# Side-chain swaps in a nanobody against a Rhizobiaceae ribonuclease

The target is a ribonuclease from Rhizobiaceae: MKTRAMMHLMRLAAVALGLANAPLAAAQESSASEGETGGGRTEYVLAVSWQPGFCETWPDRKECIGQTAERFDATNFSLHGLWPLKKSYCGVEADLKARDRKGDWLELPEVDMGDETAKRLLVAMPGVKSGLDRHQWLRNGTCQTANAEDYFALQLRLLDELNRSAVRALFADAIGKELDEKQIKQAFDQGFGAGAGDRVRMRCQSVNGRDVITGLTIGLSGDLSGKAELADLIQAAGPTEFKCAKGIADAAGRG

The starting nanobody, numbered sequentially along its chain: QVQLQESGGGLVQAGGSLRLSCAASGRSSNTNGMGWFRQAPGKEREFVAAIGWIRGPTNYADSVKGRFTISRDNAKNTVYLQMNSLKPEDTAVYYCAAGLLYWGELYAGYWGQGTQVTVSS

A model of the two together, with the target as the first chain:
Amino acid sequence: MKTRAMMHLMRLAAVALGLANAPLAAAQESSASEGETGGGRTEYVLAVSWQPGFCETWPDRKECIGQTAERFDATNFSLHGLWPLKKSYCGVEADLKARDRKGDWLELPEVDMGDETAKRLLVAMPGVKSGLDRHQWLRNGTCQTANAEDYFALQLRLLDELNRSAVRALFADAIGKELDEKQIKQAFDQGFGAGAGDRVRMRCQSVNGRDVITGLTIGLSGDLSGKAELADLIQAAGPTEFKCAKGIADAAGRG
Amino acid sequence: QVQLQESGGGLVQAGGSLRLSCAASGRSSNTNGMGWFRQAPGKEREFVAAIGWIRGPTNYADSVKGRFTISRDNAKNTVYLQMNSLKPEDTAVYYCAAGLLYWGELYAGYWGQGTQVTVSS
């Protein structure tokens, strides 16, 4: 009579799942292949915040304290960053990269840019109060332009185009109200041409039972130098999933 | 300075569950979140989940969404990772981390020593 011992074969599985590259934890843009191999080529991502919604999730951050209906960020999009896909920390010393990855961004070197650009950036990128500009330059800007002045001046120009568009008008007219994918895509198509909305992802966060919009990411491709218009850069990029289907365009001061 | 101590790792059969704990002590002025990373043999360390310390917004890697839940107990300064429906691919050393949680990303300035999770098929 044979005793059948079920042999439990203990194997440490070295199964290498073909995981999509998570850019450094810093990007947290889903781990899927960022090069959108099937439908087109997004080369850069412009990330903009709806600061009233962002500040609902993080009311104690320096840039969120004292937000009022009169501030630029109460009715306009604000800068988060411009991200070259598949590149980061270009020519950056290992020590400095490690400091940036720790998240103590005010301990990073100040960014060398002209006084006028710095003044405009403080308004358009409230996160400067927490060192966001230093982080964005080191991680992303070093892979985009020869110097920080050009990197931030470019973002300010693109942000101005976004804030003069039907997209900004939609958000400003809907303060306190919900916006959905259809409305936002239509506003992008109106401002930047048919199909522009297909290059956009919306970011939302649930706060106290409300889904608030914290920002948008906009896929871009093409030549970032010179005078390329935002519409042309959007049209050159590939489509992406919108993600969050709806959310509230929050008012300042709910924090 | 922040010190982190993990517990709860071990061996479990596929389909099973484990709960990891991470107790935090000390403080740092720029720490507003905690989370978990993991490193499988021969792989780079990868993000798993994070939670904000005050408001509690959460973020998950796509590979664990719907199976893993991060939570916290503020009174005990402790973060938990409930791992359900475990797969052999979840086998890794799991590290607790603390740092700046910003736009869904944890910039980890502090790390625990790690705890082994092994999922047998």

All structures here are computer models, and their binding effects are predicted rather than measured.

## Trial 1: R55T/Y102W/G109H

The prediction for R55T/Y102W/G109H is strongly unfavorable. In the starting binder, R55 in CDR2 touches target P59 and hydrogen-bonds to the target's G255 backbone. In CDR3, Y102 nestles among target F54, R61, H80, W105 and L132, while G109 grazes target K102. The variant cannot be placed reliably, so no single swap can be blamed.

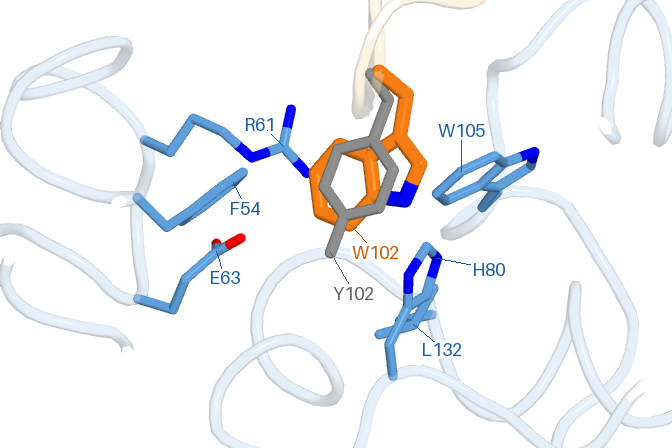
Y102W overlaid on the earlier pose, with the old side chain gray, the new one orange and target residues, including F54, H80 and W105, blue. The close-ups each come from a single predicted structure, whose polar contacts are dashed; the discussion ignores those that don't recur across predictions.

## Trial 2: Y102S/W103Y/E105L

Placed in the starting design, Y102S/W103Y/E105L sharply weakens predicted binding. Binder W103 originally fills a pocket lined by target A47, V48, S49, F54, H80, W83, R203 and G215, and binder E105 forms a salt bridge with target R139. Shrinking two aromatics and removing that charge may explain why no convincing pose remains.

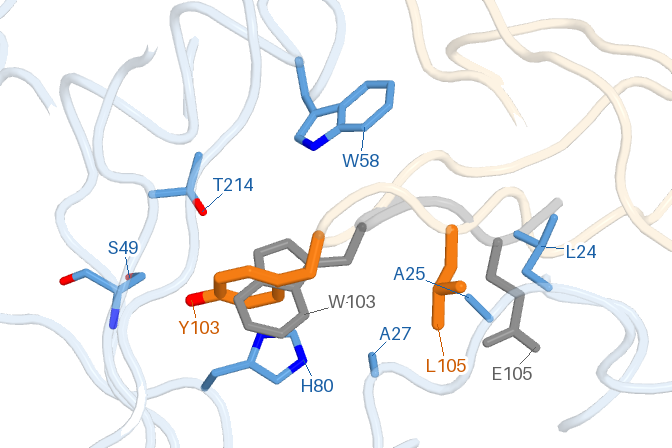
W103Y and E105L, with target S49, W58 and H80.

## Trial 3: L100R/Y107F

Computationally, the binder carrying L100R/Y107F binds comparably to the start, which remains the current lead. Binder position 100 trades packing against target W105 for a hydrogen bond to the target's G103 backbone, but brings positive charge near target R61. Binder F107 keeps the tyrosine's packing while losing its hydrogen bond to target H135. Gains and costs may cancel.

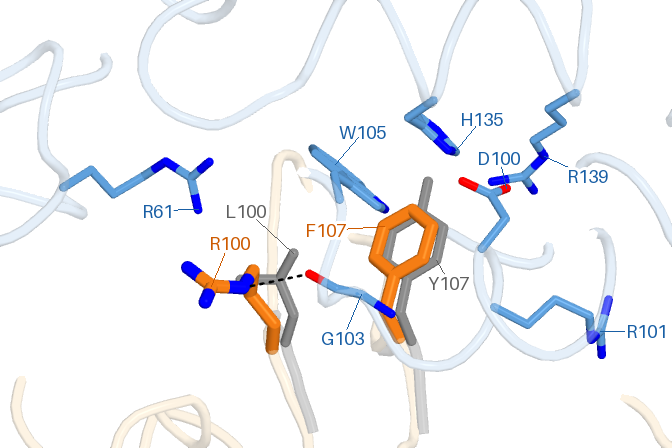
L100R and Y107F, with target R61, G103, W105 and H135.

## Trial 4: N30L/P57Y/Y107I

For N30L/P57Y/Y107I, the forecast is very unfavorable, with no dependable pose. Leucine's side chain cannot replace binder N30 as a hydrogen-bond partner for target D104. Tyrosine adds bulk where binder P57 meets target W58 and Q205, and I107 lacks the ring that rests against target W105 and H135. Any of these could matter.

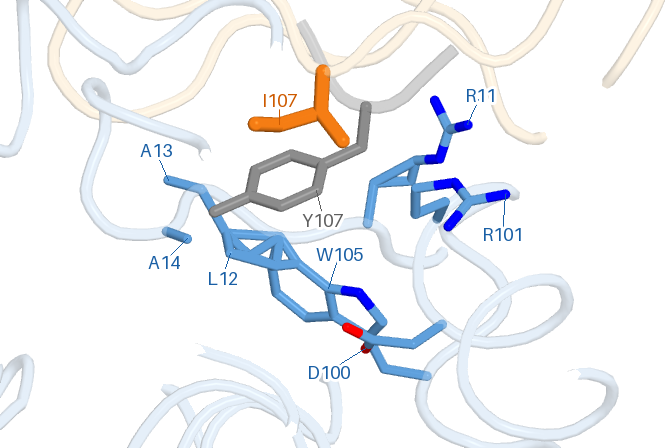
Y107I, with target D100, R101 and W105.

## Trial 5: Y102F/W103I/G104N

Introducing Y102F/W103I/G104N greatly reduces expected binding and leaves the pose uncertain. Isoleucine probably underfills the pocket that holds binder W103. Binder G104 only brushes target R203, but glycine may permit a loop shape that asparagine resists. The effect of losing the hydroxyl at 102 cannot be separated out.

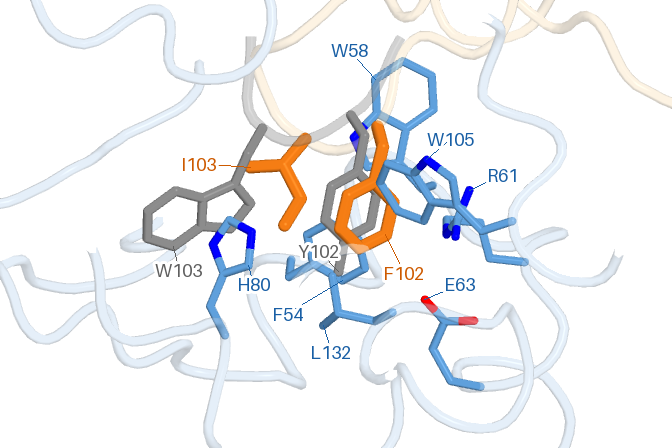
W103I and Y102F overlaid on the earlier pose, with target F54, H80 and W105.

## Trial 6: W103Q/E105I/A108K

In the model, W103Q/E105I/A108K binds far worse than the current lead and finds no settled position. Glutamine offers a polar group to a largely nonpolar pocket, and isoleucine cannot pair with target R139. Binder K108 might also be repelled by target R101 and K102, which the alanine grazes.

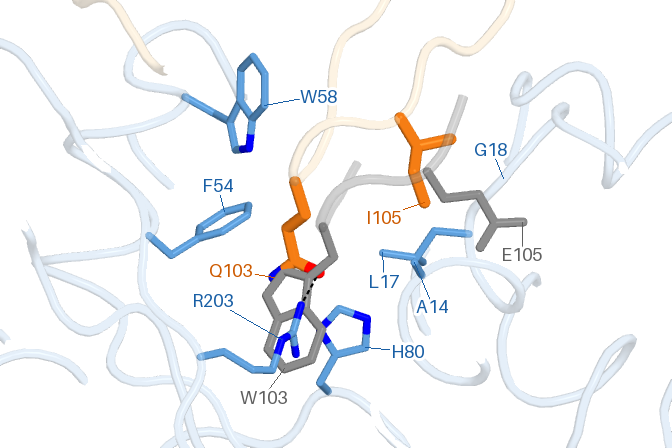
W103Q and E105I, with target F54, H80 and R203.

## Trial 7: N32D/L106F/Y107F

The prediction for N32D/L106F/Y107F is favorable, making this the current lead. In CDR1, D32 keeps its contact with target W58 and adds a salt bridge to target R61, a plausible source of the gain. Binder position 106 has no consistent contact before or after, and F107 still lies against target W105 and H135. As the pose shifts, binder R55 pairs with target E56, and the binder's L101 backbone hydrogen-bonds to target R61.

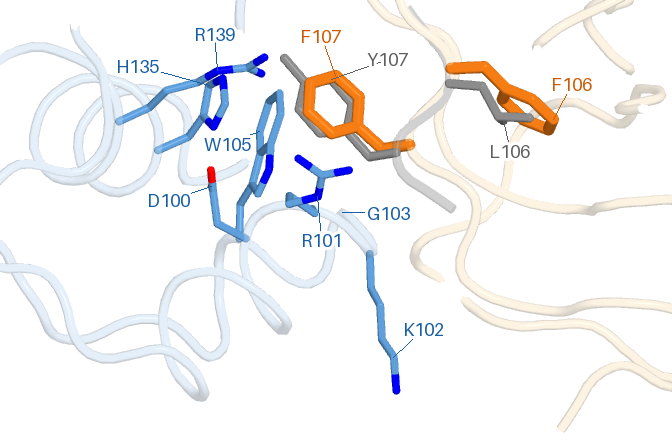
Y107F and L106F, with target R101, W105 and H135.

## Trial 8: T58A/Y102H

Added to the current lead, T58A/Y102H weakens predicted binding. Binder H102 keeps the tyrosine's packing partners and gains hydrogen bonds to target R61 and H80. However, binder A58 loses a faint contact with target Q205, and in the shifted pose binder R55 lets go of target E56 and T57. The new hydrogen bonds may not repay these losses.

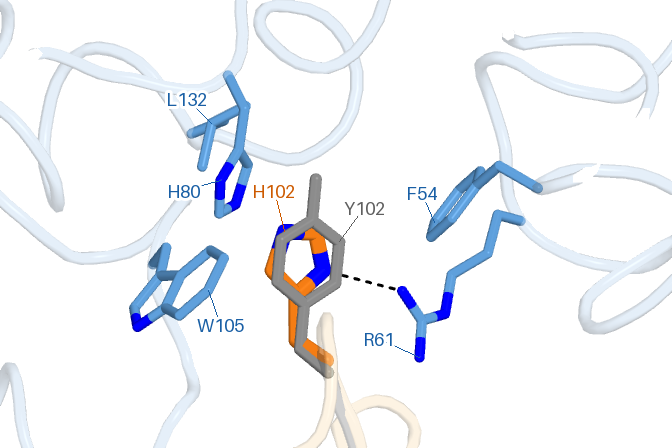
Y102H, with target F54, R61, H80, W105 and L132.

## Trial 9: R55K/P57I/L100R

Computationally, R55K/P57I/L100R binds better than the current lead and replaces it. Binder K55 keeps target P59 but loses the salt bridge to E56. Binder I57 exchanges target W58 for T57 while retaining Q205. Binder R100 again bonds to the target's G103 backbone despite nearby R61, and binder Y102 gains a hydrogen bond to target E63. With binder W103 also losing some packing, these mixed changes do not clearly explain the gain.

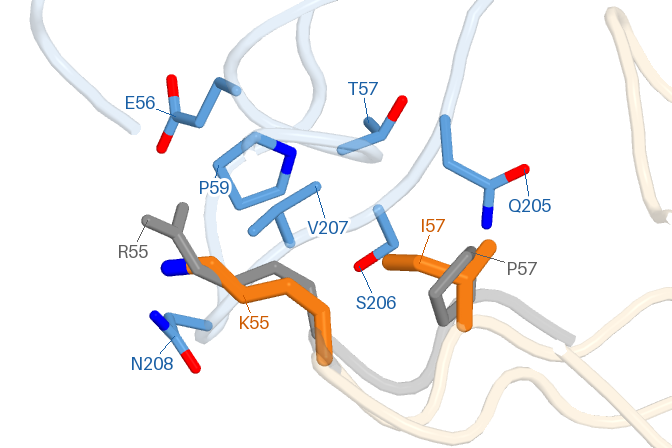
R55K and P57I, with target E56, T57, P59 and Q205.

## Trial 10: K55V/E105L/F107Y

For K55V/E105L/F107Y, the computed effect is unfavorable. Binder L105 touches target W83 but gives up the salt bridge to target R139, probably a poor exchange. Binder V55 contacts target T57 instead of P59, and the restored Y107 does not recover its hydrogen bond to target H135.

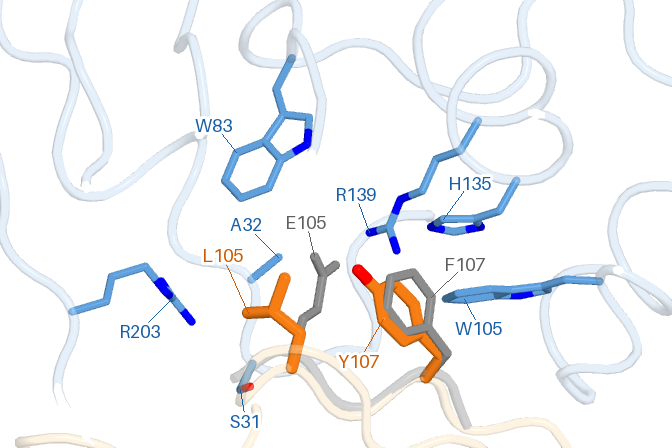
F107Y and E105L, with the old binder overlaid on the new pose beside target W83, H135 and R139.

## Trial 11: G33A/Y102W

Introducing G33A/Y102W improves predicted binding, and both swaps join the current lead. Binder W102 loses the hydrogen bond to target E63 but keeps the tyrosine's packing partners and reaches target S130, suggesting that the larger ring fills this site better. Binder position 33 still makes no regular contact, though alanine could act through loop shape. Y102W also appears in trial 1, so a losing combination need not condemn each member.

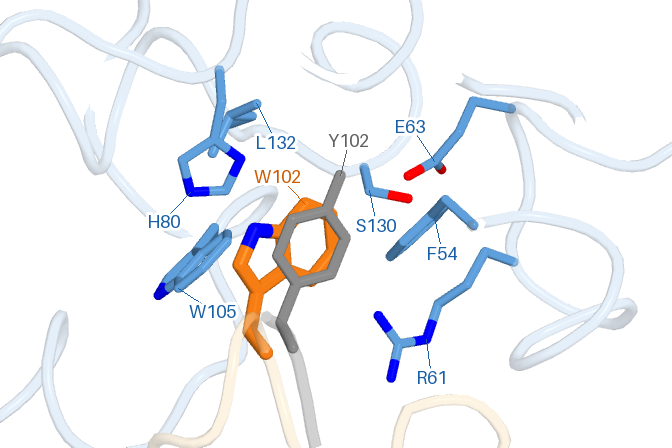
Y102W, with the old binder overlaid on the new pose beside target F54, E63, W105 and S130.

## Trial 12: R100K/G104S/F107M

The modelled R100K/G104S/F107M binder fares far worse than the current lead and has no trustworthy pose. Methionine removes the ring lying against target R101, G103, W105 and H135, serine may constrain CDR3, and lysine keeps a positive charge where the binder meets target R61. Their separate effects are unknown.

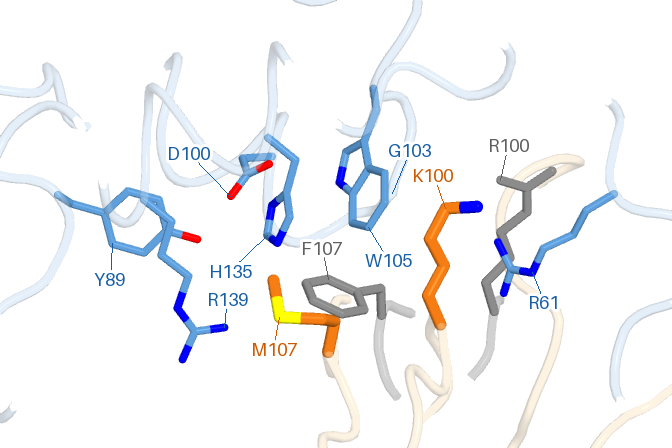
F107M and R100K, with target R61, W105 and H135.

## Trial 13: I57L/W103K/A108W

The outlook for I57L/W103K/A108W is strongly unfavorable, with no reliable predicted pose. Burying lysine's charge in the pocket of binder W103 is likely costly. Tryptophan at 108 may also crowd target R101 and K102, while leucine reshapes the side chain facing target T57 and V207.

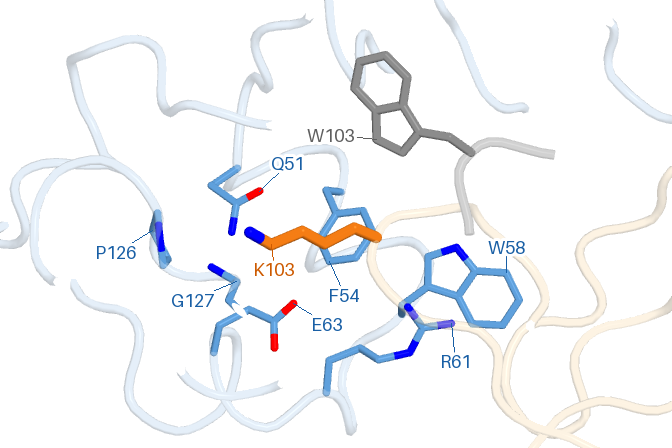
W103K overlaid on the earlier pose, with target F54, W58 and R61.

## Trial 14: K55R/I57G/L101S

Placed in the current lead, K55R/I57G/L101S sharply lowers expected binding. Binder I57 rests against target T57, W58, Q205 and V207, whereas glycine merely skims Q205 and S206. That lost packing is a likely cause, since binder S101 retains its contacts with target W58 and R61, and binder R55 trades target V207 for a hydrogen bond to the G255 backbone.

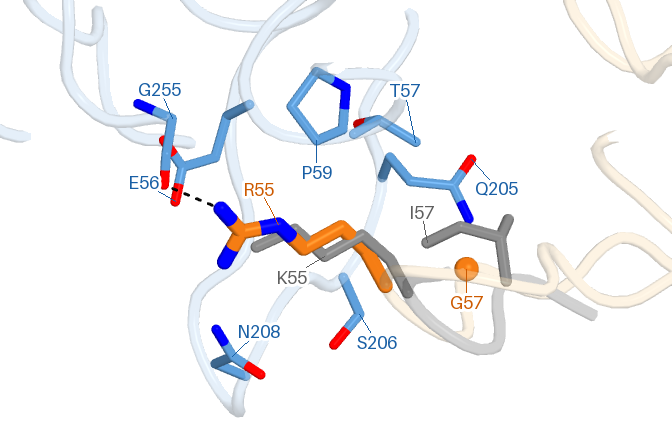
K55R and I57G, with target T57, P59, Q205 and G255.

## Trial 15: K55R/I57P/L101Y

Computationally, K55R/I57P/L101Y binds worse than the current lead. Returning binder positions 55 and 57 to their starting residues removes both contacts with target V207, which may outweigh a new salt bridge from binder R55 to target D60. Binder Y101 gains no partners for its added bulk.

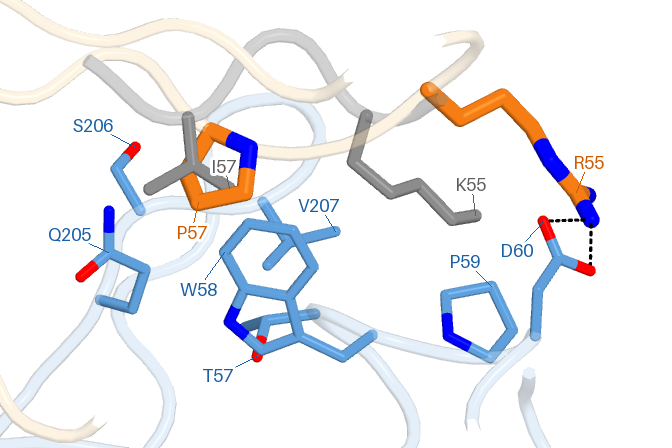
I57P and K55R, with target W58, D60 and V207.

## Trial 16: D32L/G104W/F107Y

For D32L/G104W/F107Y, the prediction is very unfavorable, and the pose is unresolved. Binder L32 cannot form the salt bridge to target R61, and tryptophan may not fit where binder G104 passes target A27 and R203. Tyrosine at 107 seems a weaker suspect, because the starting design accommodates it.

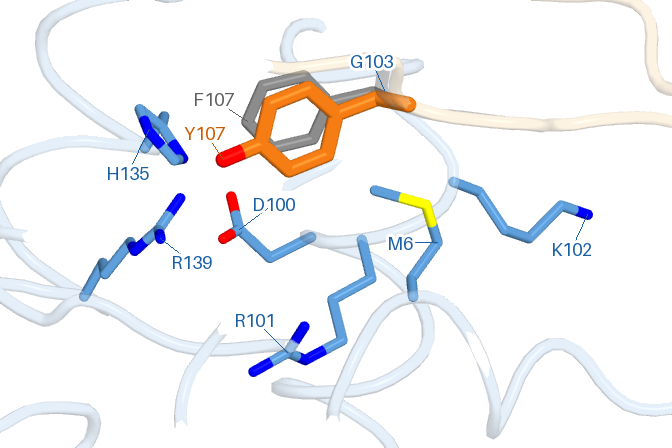
F107Y overlaid on the earlier pose, with target R101, G103 and H135.

## Trial 17: L101A/F107E/A108Y

Adding L101A/F107E/A108Y greatly weakens predicted binding, leaving no credible pose. Alanine offers target W58 less surface, glutamate replaces the ring against target W105 and H135 with a charge, and tyrosine adds bulk beside target K102. All three may contribute.

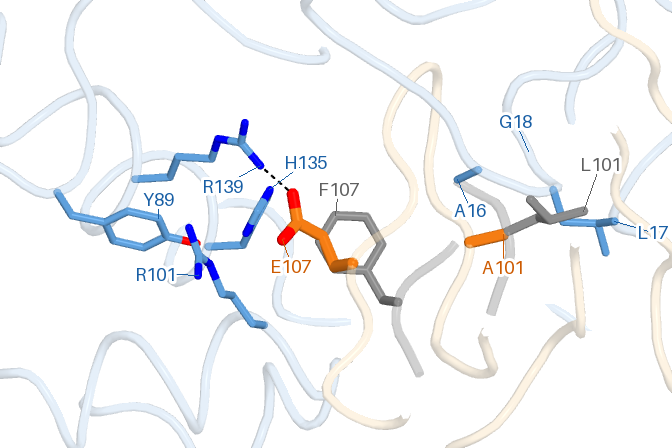
F107E and L101A, with target R101, H135 and R139.

## The resulting design

The best design comes from trial 11 and carries N32D/G33A/R55K/P57I/L100R/Y102W/L106F/Y107F. Its interface is modelled with confidence, and it is predicted to bind far better than the start.

Its sequence: QVQLQESGGGLVQAGGSLRLSCAASGRSSNTDAMGWFRQAPGKEREFVAAIGWIKGITNYADSVKGRFTISRDNAKNTVYLQMNSLKPEDTAVYYCAAGRLWWGEFFAGYWGQGTQVTVSS

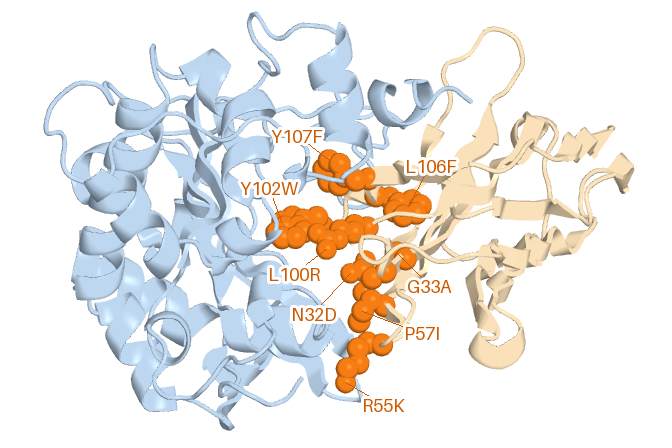
The whole final complex, with the target pale blue, the binder pale orange and side chains that differ from the start as orange spheres.

## What this target wants

The predictions favor an aromatic CDR3: tryptophan at binder position 103 in the pocket around target H80 and W83, tryptophan or tyrosine at 102, and phenylalanine at 107 against target W105 and H135. Around this core, they favor acidic residues at binder positions 32 and 105, facing target R61 and R139. They also favor binder L101 against target W58, and binder K55 and I57 against target T57 and V207.

The predictions disfavor replacing binder W103, removing the ring at 107 or either acid, enlarging G104 or A108, and trimming position 57 to glycine. Because every trial combines swaps, each of these preferences is an inference from the combinations tried.